Shaping a minibinder for a CHP02436-containing protein

The site on this CHP02436-containing protein poses a mixed chemical problem. Its helices expose greasy side chains right beside lysines and arginines, so a binder has to cover nonpolar surface while leaving charged groups with water or a polar partner.

The target sequence: MRNEEPKKNDPLSEKSFLFSLRIIKLNRFLQDKHRDYVLSKQILRSGTAIGALIAEGKYAQSKADFLNKLTIALKEASETEYWIRILHASQYIDDTMYQSIYKDLDEILRLLISSTKTVKGSQK

The starting minibinder, 69 residues long: SNPEQRREYFPGVIRALIAAKHLGMPVEDAVRLVYDEMEPDEEGIELFLKLLSKHFDKDDVERVEKVLR

The predicted pose of the binder on its target:
């Protein structure tokens, strides 16, 4: 892996970073508007873990280690989806916000699945 | 902010900075985007920089320190 052009062809890293920014702001919104410190804590952890795991995986010393990071990121994305559904059901976020956040997360999920398959196919 | 909120918030910010570094963003620019501590005090800055040093080298930590102070 080379660090010389990390952004040019890495939509998974870019989208997961932008998602983390969104999650940090959502954490703030839940605390400020709804005085929620329980759900906001959960989604902050799981939602920001996705991008960090992807980034850490890029520094992995083996394809097996990289694949492991992607697999854990998938688990964090799944957990984040669960918390977003809970926030929506509890009416802490409206339909428009829910659909927008879910769309971003779904794109990341699809990219993670695709990247995981690509890494598995390149193991030799 | 209180110590309990910092225990959850600072790791979240650091996770975002790790992702930003991978994208090639200068860490001092990234911290301006992701660090949103309403009332940064010396104790909070010291704690944040200590946690940051576990993931970023000395030069990066110094650059972030200049932004926070």
């Amino acid at each position: 892996m080379r660090n010389e052009e990390p952004k040019k062809n890495d939509p998974l890293s870019e989208k997961s970073f932008l998602f983390s920014l969104r999650i940090i702001k959502l954490n703030r919104f839940l605390q400020d508007k709804h005085r929620d410190y329980v759900l906001s804590k959960q989604i902050l952890r799981s939602g920001t873990a996705i991008g960090a795991l992807i980034a850490e995986g890029k520094y992995a010393q083996s394809k097996a280690d990289f694949l492991n990071k992607l697999t854990i990121a998938l688990k964090e994305a799944s957990e984040t989806e669960y918390w977003i559904r809970i926030l929506h059901a509890s009416q802490y976020i409206d339909d428009t916000m829910y659909q927008s956040i879910y769309k971003d997360l779904d794109e990341i999920l699809r990219l993670l699945i695709s990247s995981t398959k690509t890494v598995k196919g390149s193991q030799k | 902010s209180n110590p309990e909120q910092r225990r959850e918030y600072f790791p979240g910010v650091i996770r975002a900075l790790i992702a930003a570094k991978h994208l090639g963003m200068p860490v001092e620019d990234a911290v301006r985007l992701v660090y949103d501590e309403m009332e940064p005090d010396e104790e909070g800055i010291e704690l944040f920089l200590k946690l940051l040093s576990k993931h970023f080298d000395k030069d990066d930590v110094e650059r972030v320190e200049k932004v926070l102070r």

All structures and outcomes here are computed rather than measured, so every verdict on binding is a prediction from a modelled interface.

At the start, the binder's first helix makes most of the contacts, and its second helix reaches target Arg28. Each mutant carries one substitution and is compared with the parent sequence, the best design so far, which changes only when a mutant outranks it.

1. Asparagine in place of Ala16 ranks worse. This first-helix alanine lightly brushes target Phe17, Ser20 and Ile24, and the mutant has no reliable modelled placement. A larger, polar amide may fit poorly against this mostly nonpolar patch.

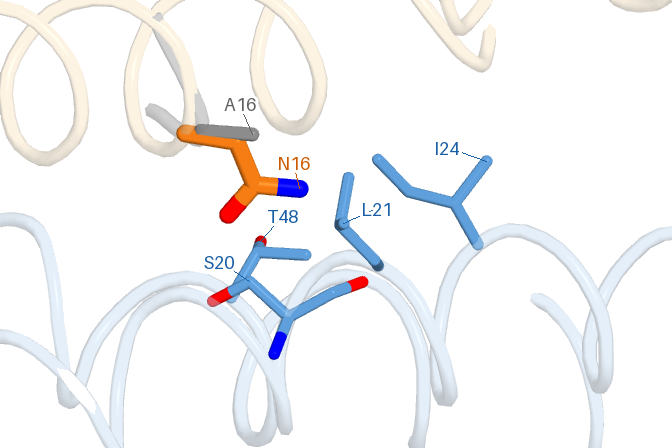
Asparagine (orange) in place of binder Ala16 (gray), with target Ser20, Leu21, Ile24 and Thr48 in blue. Dashes in these pictures mark polar contacts in a single prediction; a bond that most other predictions lack is treated as absent in the text.

2. Methionine in place of Ala16 also has a negative predicted effect. Although its chemistry suits target Phe17 and Ile24, the binder's position becomes uncertain. With both polar and greasy replacements losing, limited room is a plausible cause.

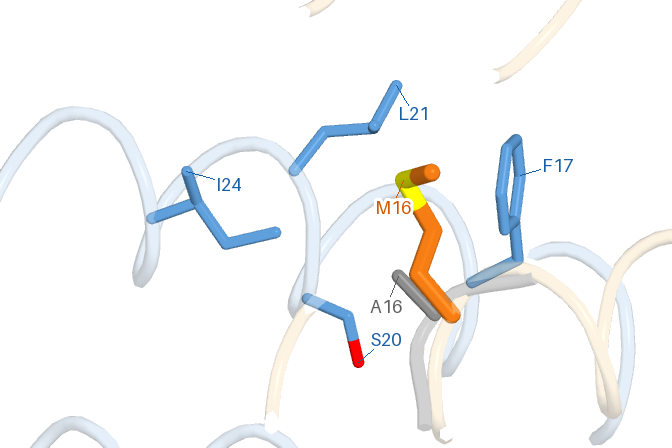
Methionine in place of binder Ala16, with target Phe17, Ser20, Leu21 and Ile24.

3. With valine in place of Lys21, the modelled interface deteriorates. No dependable complex emerges, yet this first-helix lysine has no steady target contact to lose, so contacts do not explain the result.

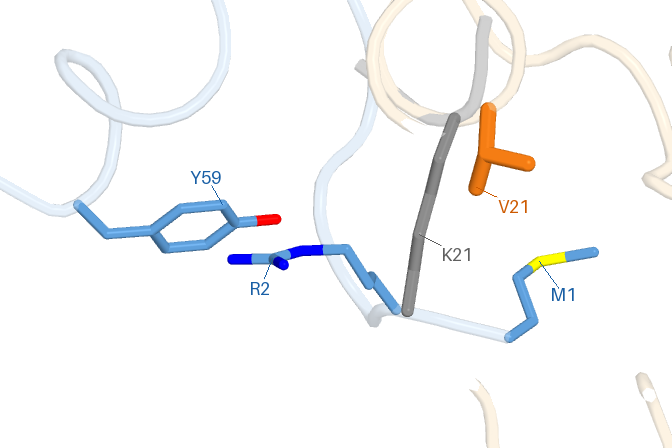
Valine in place of binder Lys21, with target Met1, Arg2 and Tyr59.

4. Valine in place of Ile18 ranks worse. The isoleucine, on the first helix, only grazes target Ala55 and Glu56, but trimming it leaves the docking unresolved. The missing carbon may support that edge or the binder's own packing.

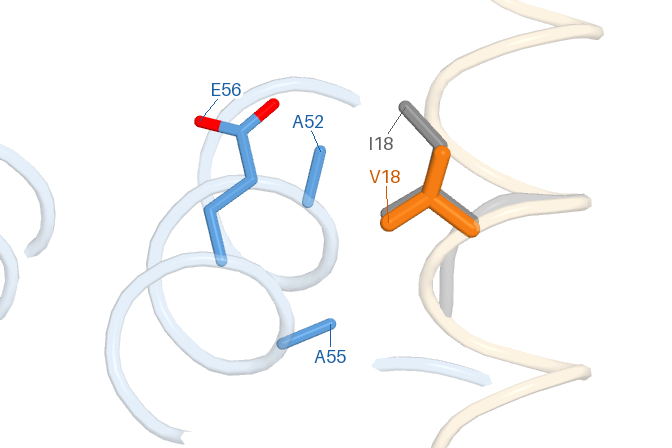
Valine in place of binder Ile18, with target Ala52, Ala55 and Glu56.

5. For isoleucine in place of Asp36, the predicted effect is negative. This second-helix aspartate makes a backbone hydrogen bond with target Arg28, whereas the mutant cannot be placed reliably. A branched, greasy residue might disturb the local geometry behind that bond.

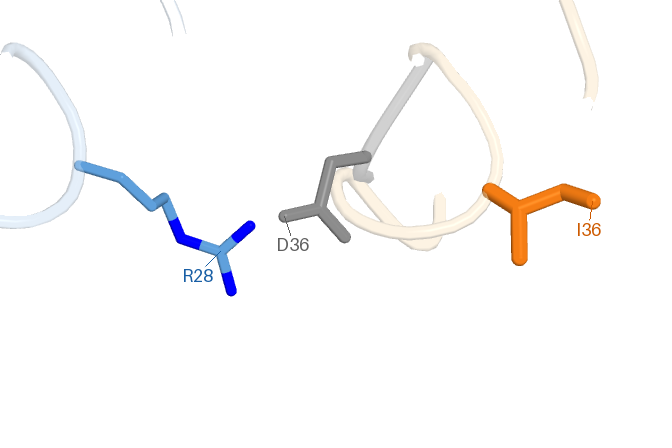
Isoleucine in place of binder Asp36, with target Arg28.

6. Leucine in place of Arg15 ranks worse. From the first helix, arginine lies against target Arg45, Thr48, Ala49 and Ala52 and hydrogen-bonds to Thr48. Leucine yields no convincing arrangement, perhaps because it lacks both the reach and the polar tip.

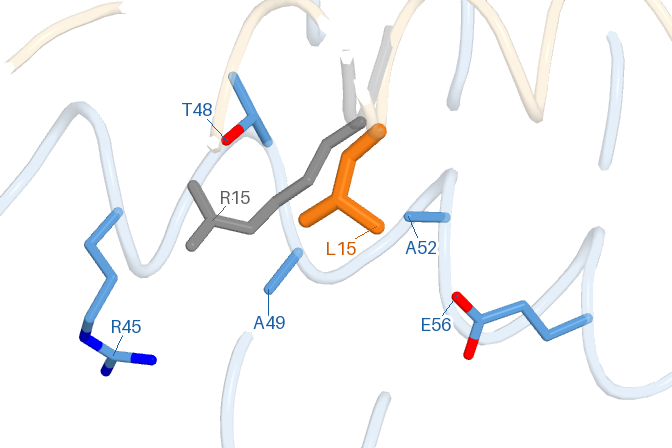
Leucine in place of binder Arg15, with target Arg45, Thr48, Ala49 and Ala52.

7. With aspartate in place of His22, the modelled interface deteriorates. The first-helix histidine rests against target Ala55 and Lys58, while the mutant's placement is doubtful. An acid could in principle pair with that lysine, but probably cannot replace the ring's packing surface.

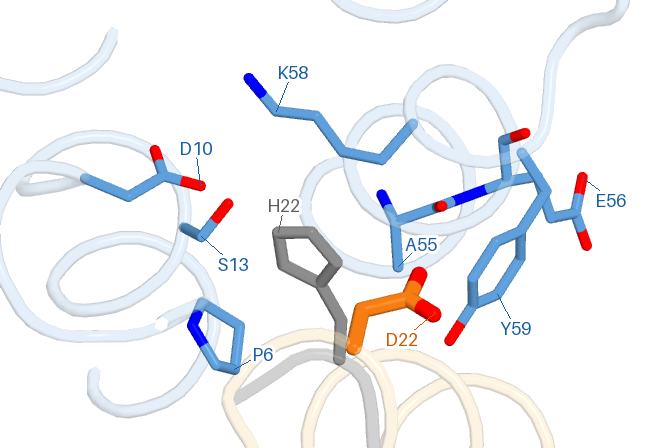
Aspartate in place of binder His22, with target Ser13, Ala55, Glu56 and Lys58.

8. Glutamate in place of Leu23 has a negative predicted effect. This first-helix leucine covers target Ser13, Glu14 and Phe17, and the mutant finds no clear seat. A negative charge is likely unwelcome beside an aromatic ring and another acid.

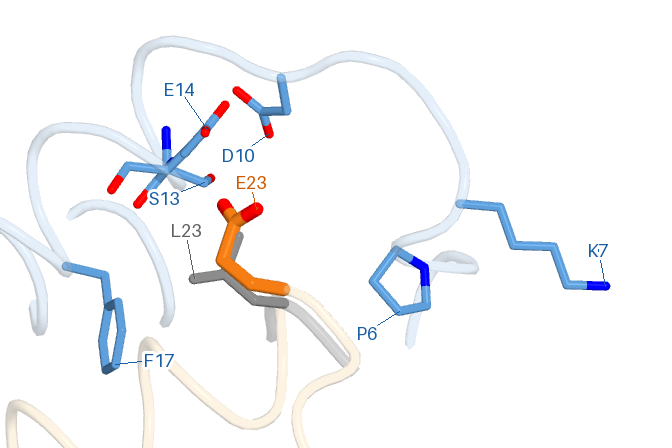
Glutamate in place of binder Leu23, with target Ser13, Glu14 and Phe17.

9. Tryptophan in place of Arg15 ranks worse. Arginine's packing and its hydrogen bond to target Thr48 give way to an uncertain complex. Taken with the leucine mutant, this suggests that hydrophobic bulk is no substitute for a long, flexible hydrogen-bond donor.

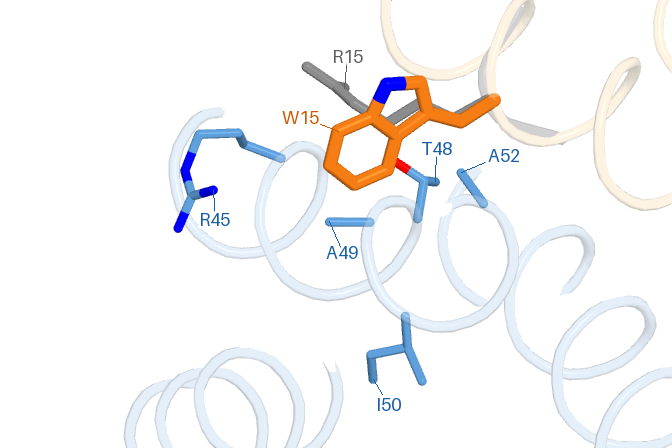
Tryptophan in place of binder Arg15, with target Arg45, Thr48, Ala49 and Ala52.

10. With glycine in place of Ala16, the predicted effect is negative. The methyl group near target Phe17, Ser20 and Ile24 disappears, as does any trustworthy docking. Alanine may be the compromise here, small enough to fit and better than glycine at holding a helix.

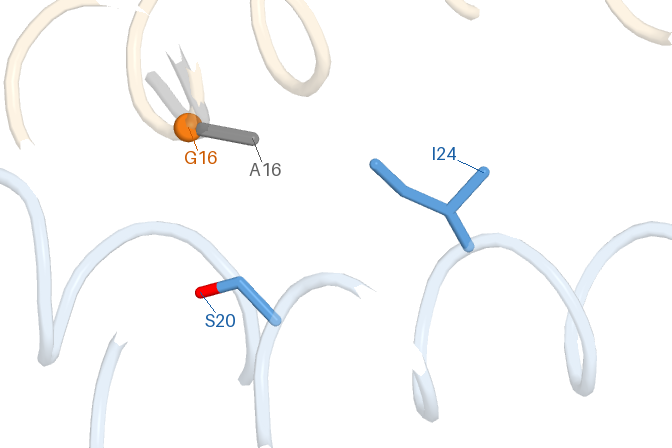
Glycine in place of binder Ala16, with target Ser20 and Ile24.

11. Leucine in place of Lys21 ranks worse. The lysine has no lasting target partner, and the mutant's orientation is unsettled. Leucine forms helices readily, so valine's weak helix preference cannot account for both losses.

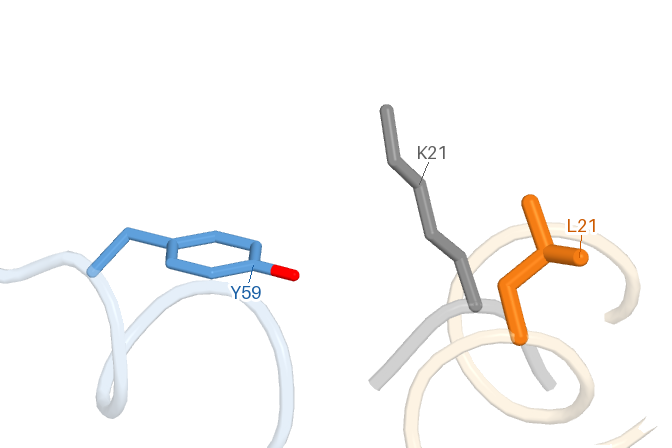
Leucine in place of binder Lys21, with target Tyr59.

12. With aspartate in place of Met38, the modelled interface deteriorates. This second-helix methionine just skims target Arg28, and offering that arginine an acid produces no credible complex. Methionine's nonpolar length may matter within the binder itself.

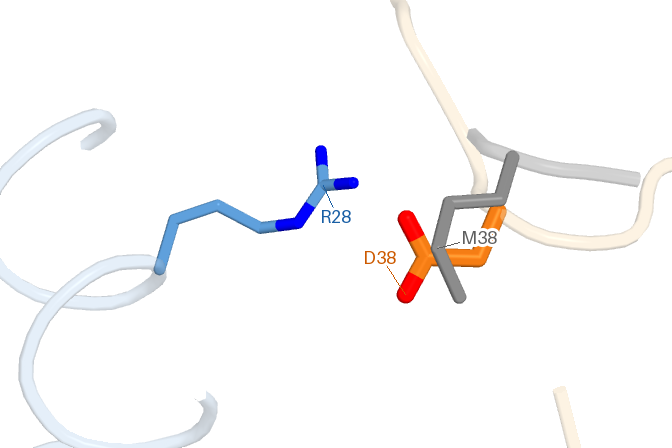
Aspartate in place of binder Met38, with target Arg28.

13. Histidine in place of Lys21 has a negative predicted effect. Again no stable contact is removed, yet the binder's placement becomes unreliable. Histidine is polar, so added greasiness is unlikely to be the whole problem at this position.

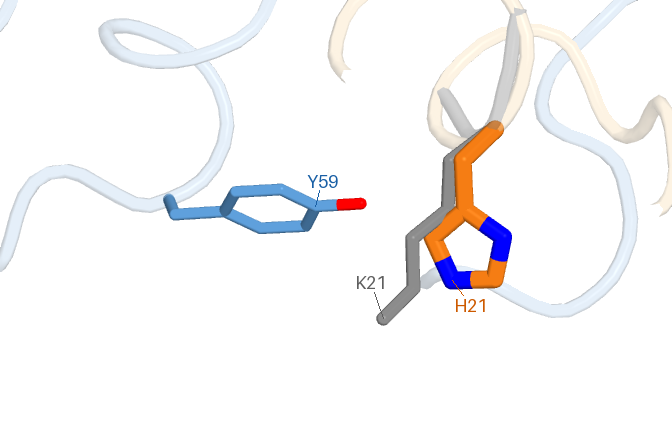
Histidine in place of binder Lys21, with target Tyr59.

14. Tyrosine in place of Lys21 ranks worse, leaving the starting design as the parent sequence. The complex is poorly defined, and contacts offer no explanation. Valine, leucine, histidine and tyrosine all give up lysine's full positive charge, which might help indirectly.

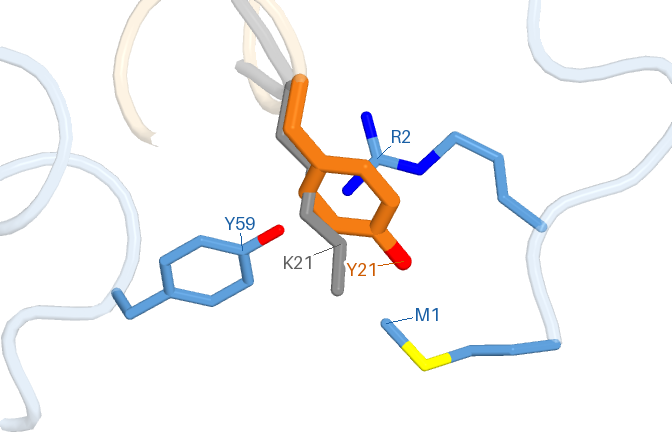
Tyrosine in place of binder Lys21, with target Met1, Arg2 and Tyr59.

15. With glutamine in place of Glu39, the modelled interface improves greatly. The glutamate, in a loop after the second helix, has no steady target contact, whereas glutamine hydrogen-bonds to target Arg28. Elsewhere, binder Tyr9 gains packing against target Asn27 and Gln31, and binder Leu33 gains a backbone hydrogen bond with target Lys25. Charge alone would favor glutamate near arginine, so the benefit may come from the neutral amide letting this whole region settle. The substitution joins the parent sequence.

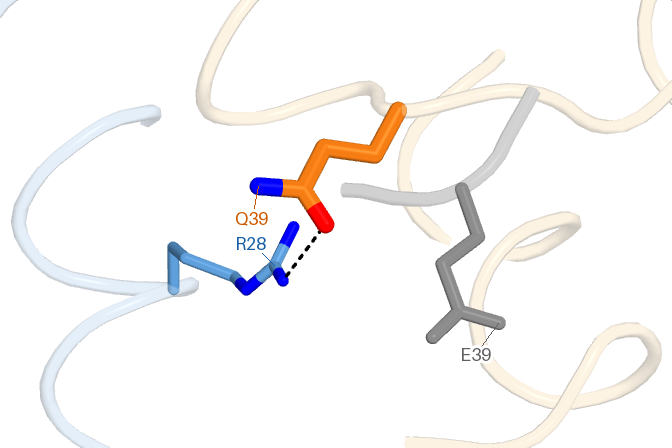
Glutamine in place of binder Glu39, with target Arg28 and the old binder overlaid on the new pose.

16. Leucine in place of Tyr9 ranks far better. In the parent sequence, this first-helix tyrosine lies against target Asn27, Arg28 and Gln31 and hydrogen-bonds to Gln31. Leucine keeps Asn27 and Arg28 but trades Gln31 for the nonpolar Ile24 and Leu44. Binder Ser1 also gains a backbone hydrogen bond with target Asp32, and binder Arg6 comes to rest against target Arg28. A snug hydrophobic fit appears to outweigh the lost hydrogen bond, and Leu9 is carried forward with Gln39.

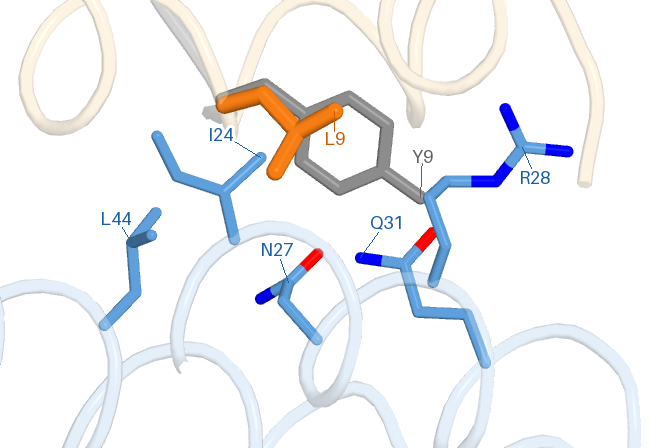
Leucine in place of binder Tyr9, with target Ile24, Asn27, Arg28, Gln31 and Leu44.

17. For glutamine in place of Glu37, the predicted effect is strongly negative. This second-helix glutamate sits against target Ile24, Lys25 and Arg28, with a salt bridge to Lys25 and a backbone hydrogen bond to Arg28. Glutamine holds no steady contact, the binder shifts, and the backbone hydrogen bonds at binder Ser1 and Leu33 vanish. The charge pair probably anchors this region, so the same acid-to-amide change that helps at position 39 is costly here. Glu37 stays.

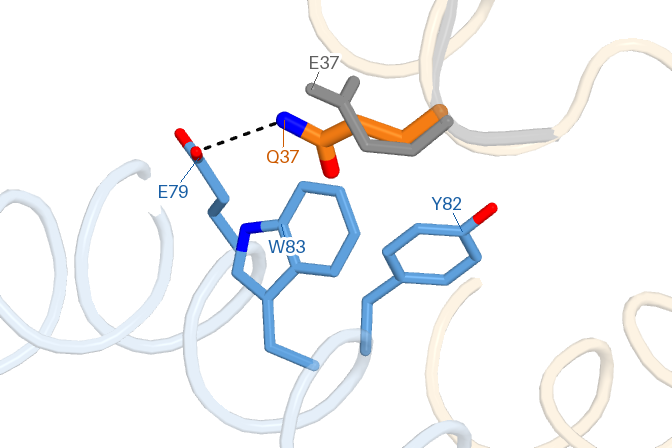
Glutamine in place of binder Glu37, with target Glu79, Tyr82 and Trp83 and the old binder overlaid on the new pose.

18. Phenylalanine in place of Leu9 ranks worse. The ring still meets target Ile24, Asn27 and Arg28 but misses Leu44. Binder Ser1 loses its bond to target Asp32, and binder Arg6 leaves target Arg28, giving up packing along with a close approach of like charges. Both aromatics trail leucine, which suggests that shape matters as well as greasiness.

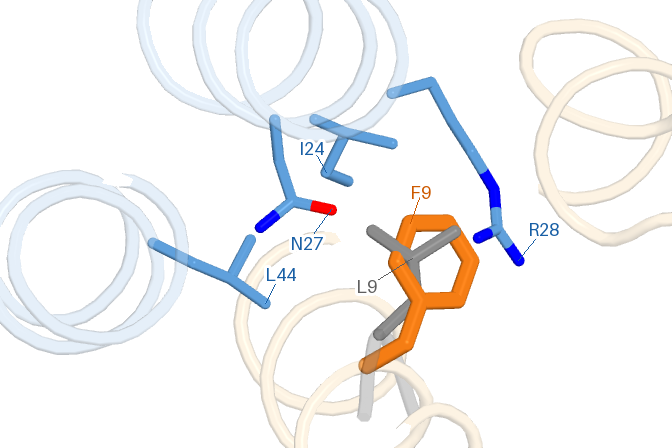
Phenylalanine in place of binder Leu9, with target Ile24, Asn27, Arg28 and Leu44.

The best design is mutant 16, with leucine in place of Tyr9 and glutamine in place of Glu39. It ranks far better than the start, and its interface is predicted with confidence.

Its sequence: SNPEQRRELFPGVIRALIAAKHLGMPVEDAVRLVYDEMQPDEEGIELFLKLLSKHFDKDDVERVEKVLR

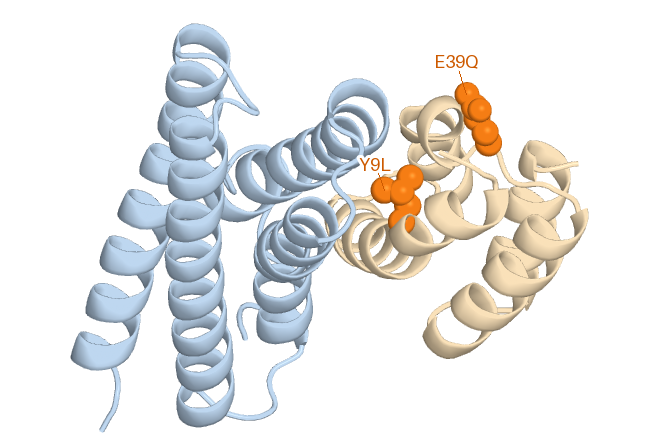
The final complex, with the target pale blue, the binder pale orange, and binder Leu9 and Gln39 as orange spheres.

Around target Ile24, Lys25 and Arg28, the predictions favor three things from a binder: a branched aliphatic side chain at position 9 that also reaches target Leu44, an acid at 37 to pair with target Lys25, and a neutral amide at 39 to hydrogen-bond with target Arg28. Along the binder's first helix, they favor arginine at 15 for target Thr48, a small alanine at 16, histidine at 22 against target Ala55 and Lys58, and leucine at 23 over target Phe17.

On the binder, the predictions disfavor aromatic rings at 9, hydrophobic replacements at 15, acids at 22 or 23, and loss of the charge at 37. They also favor keeping Ile18, Lys21, Asp36 and Met38, where every replacement tried ranks worse despite little or no direct contact with the target.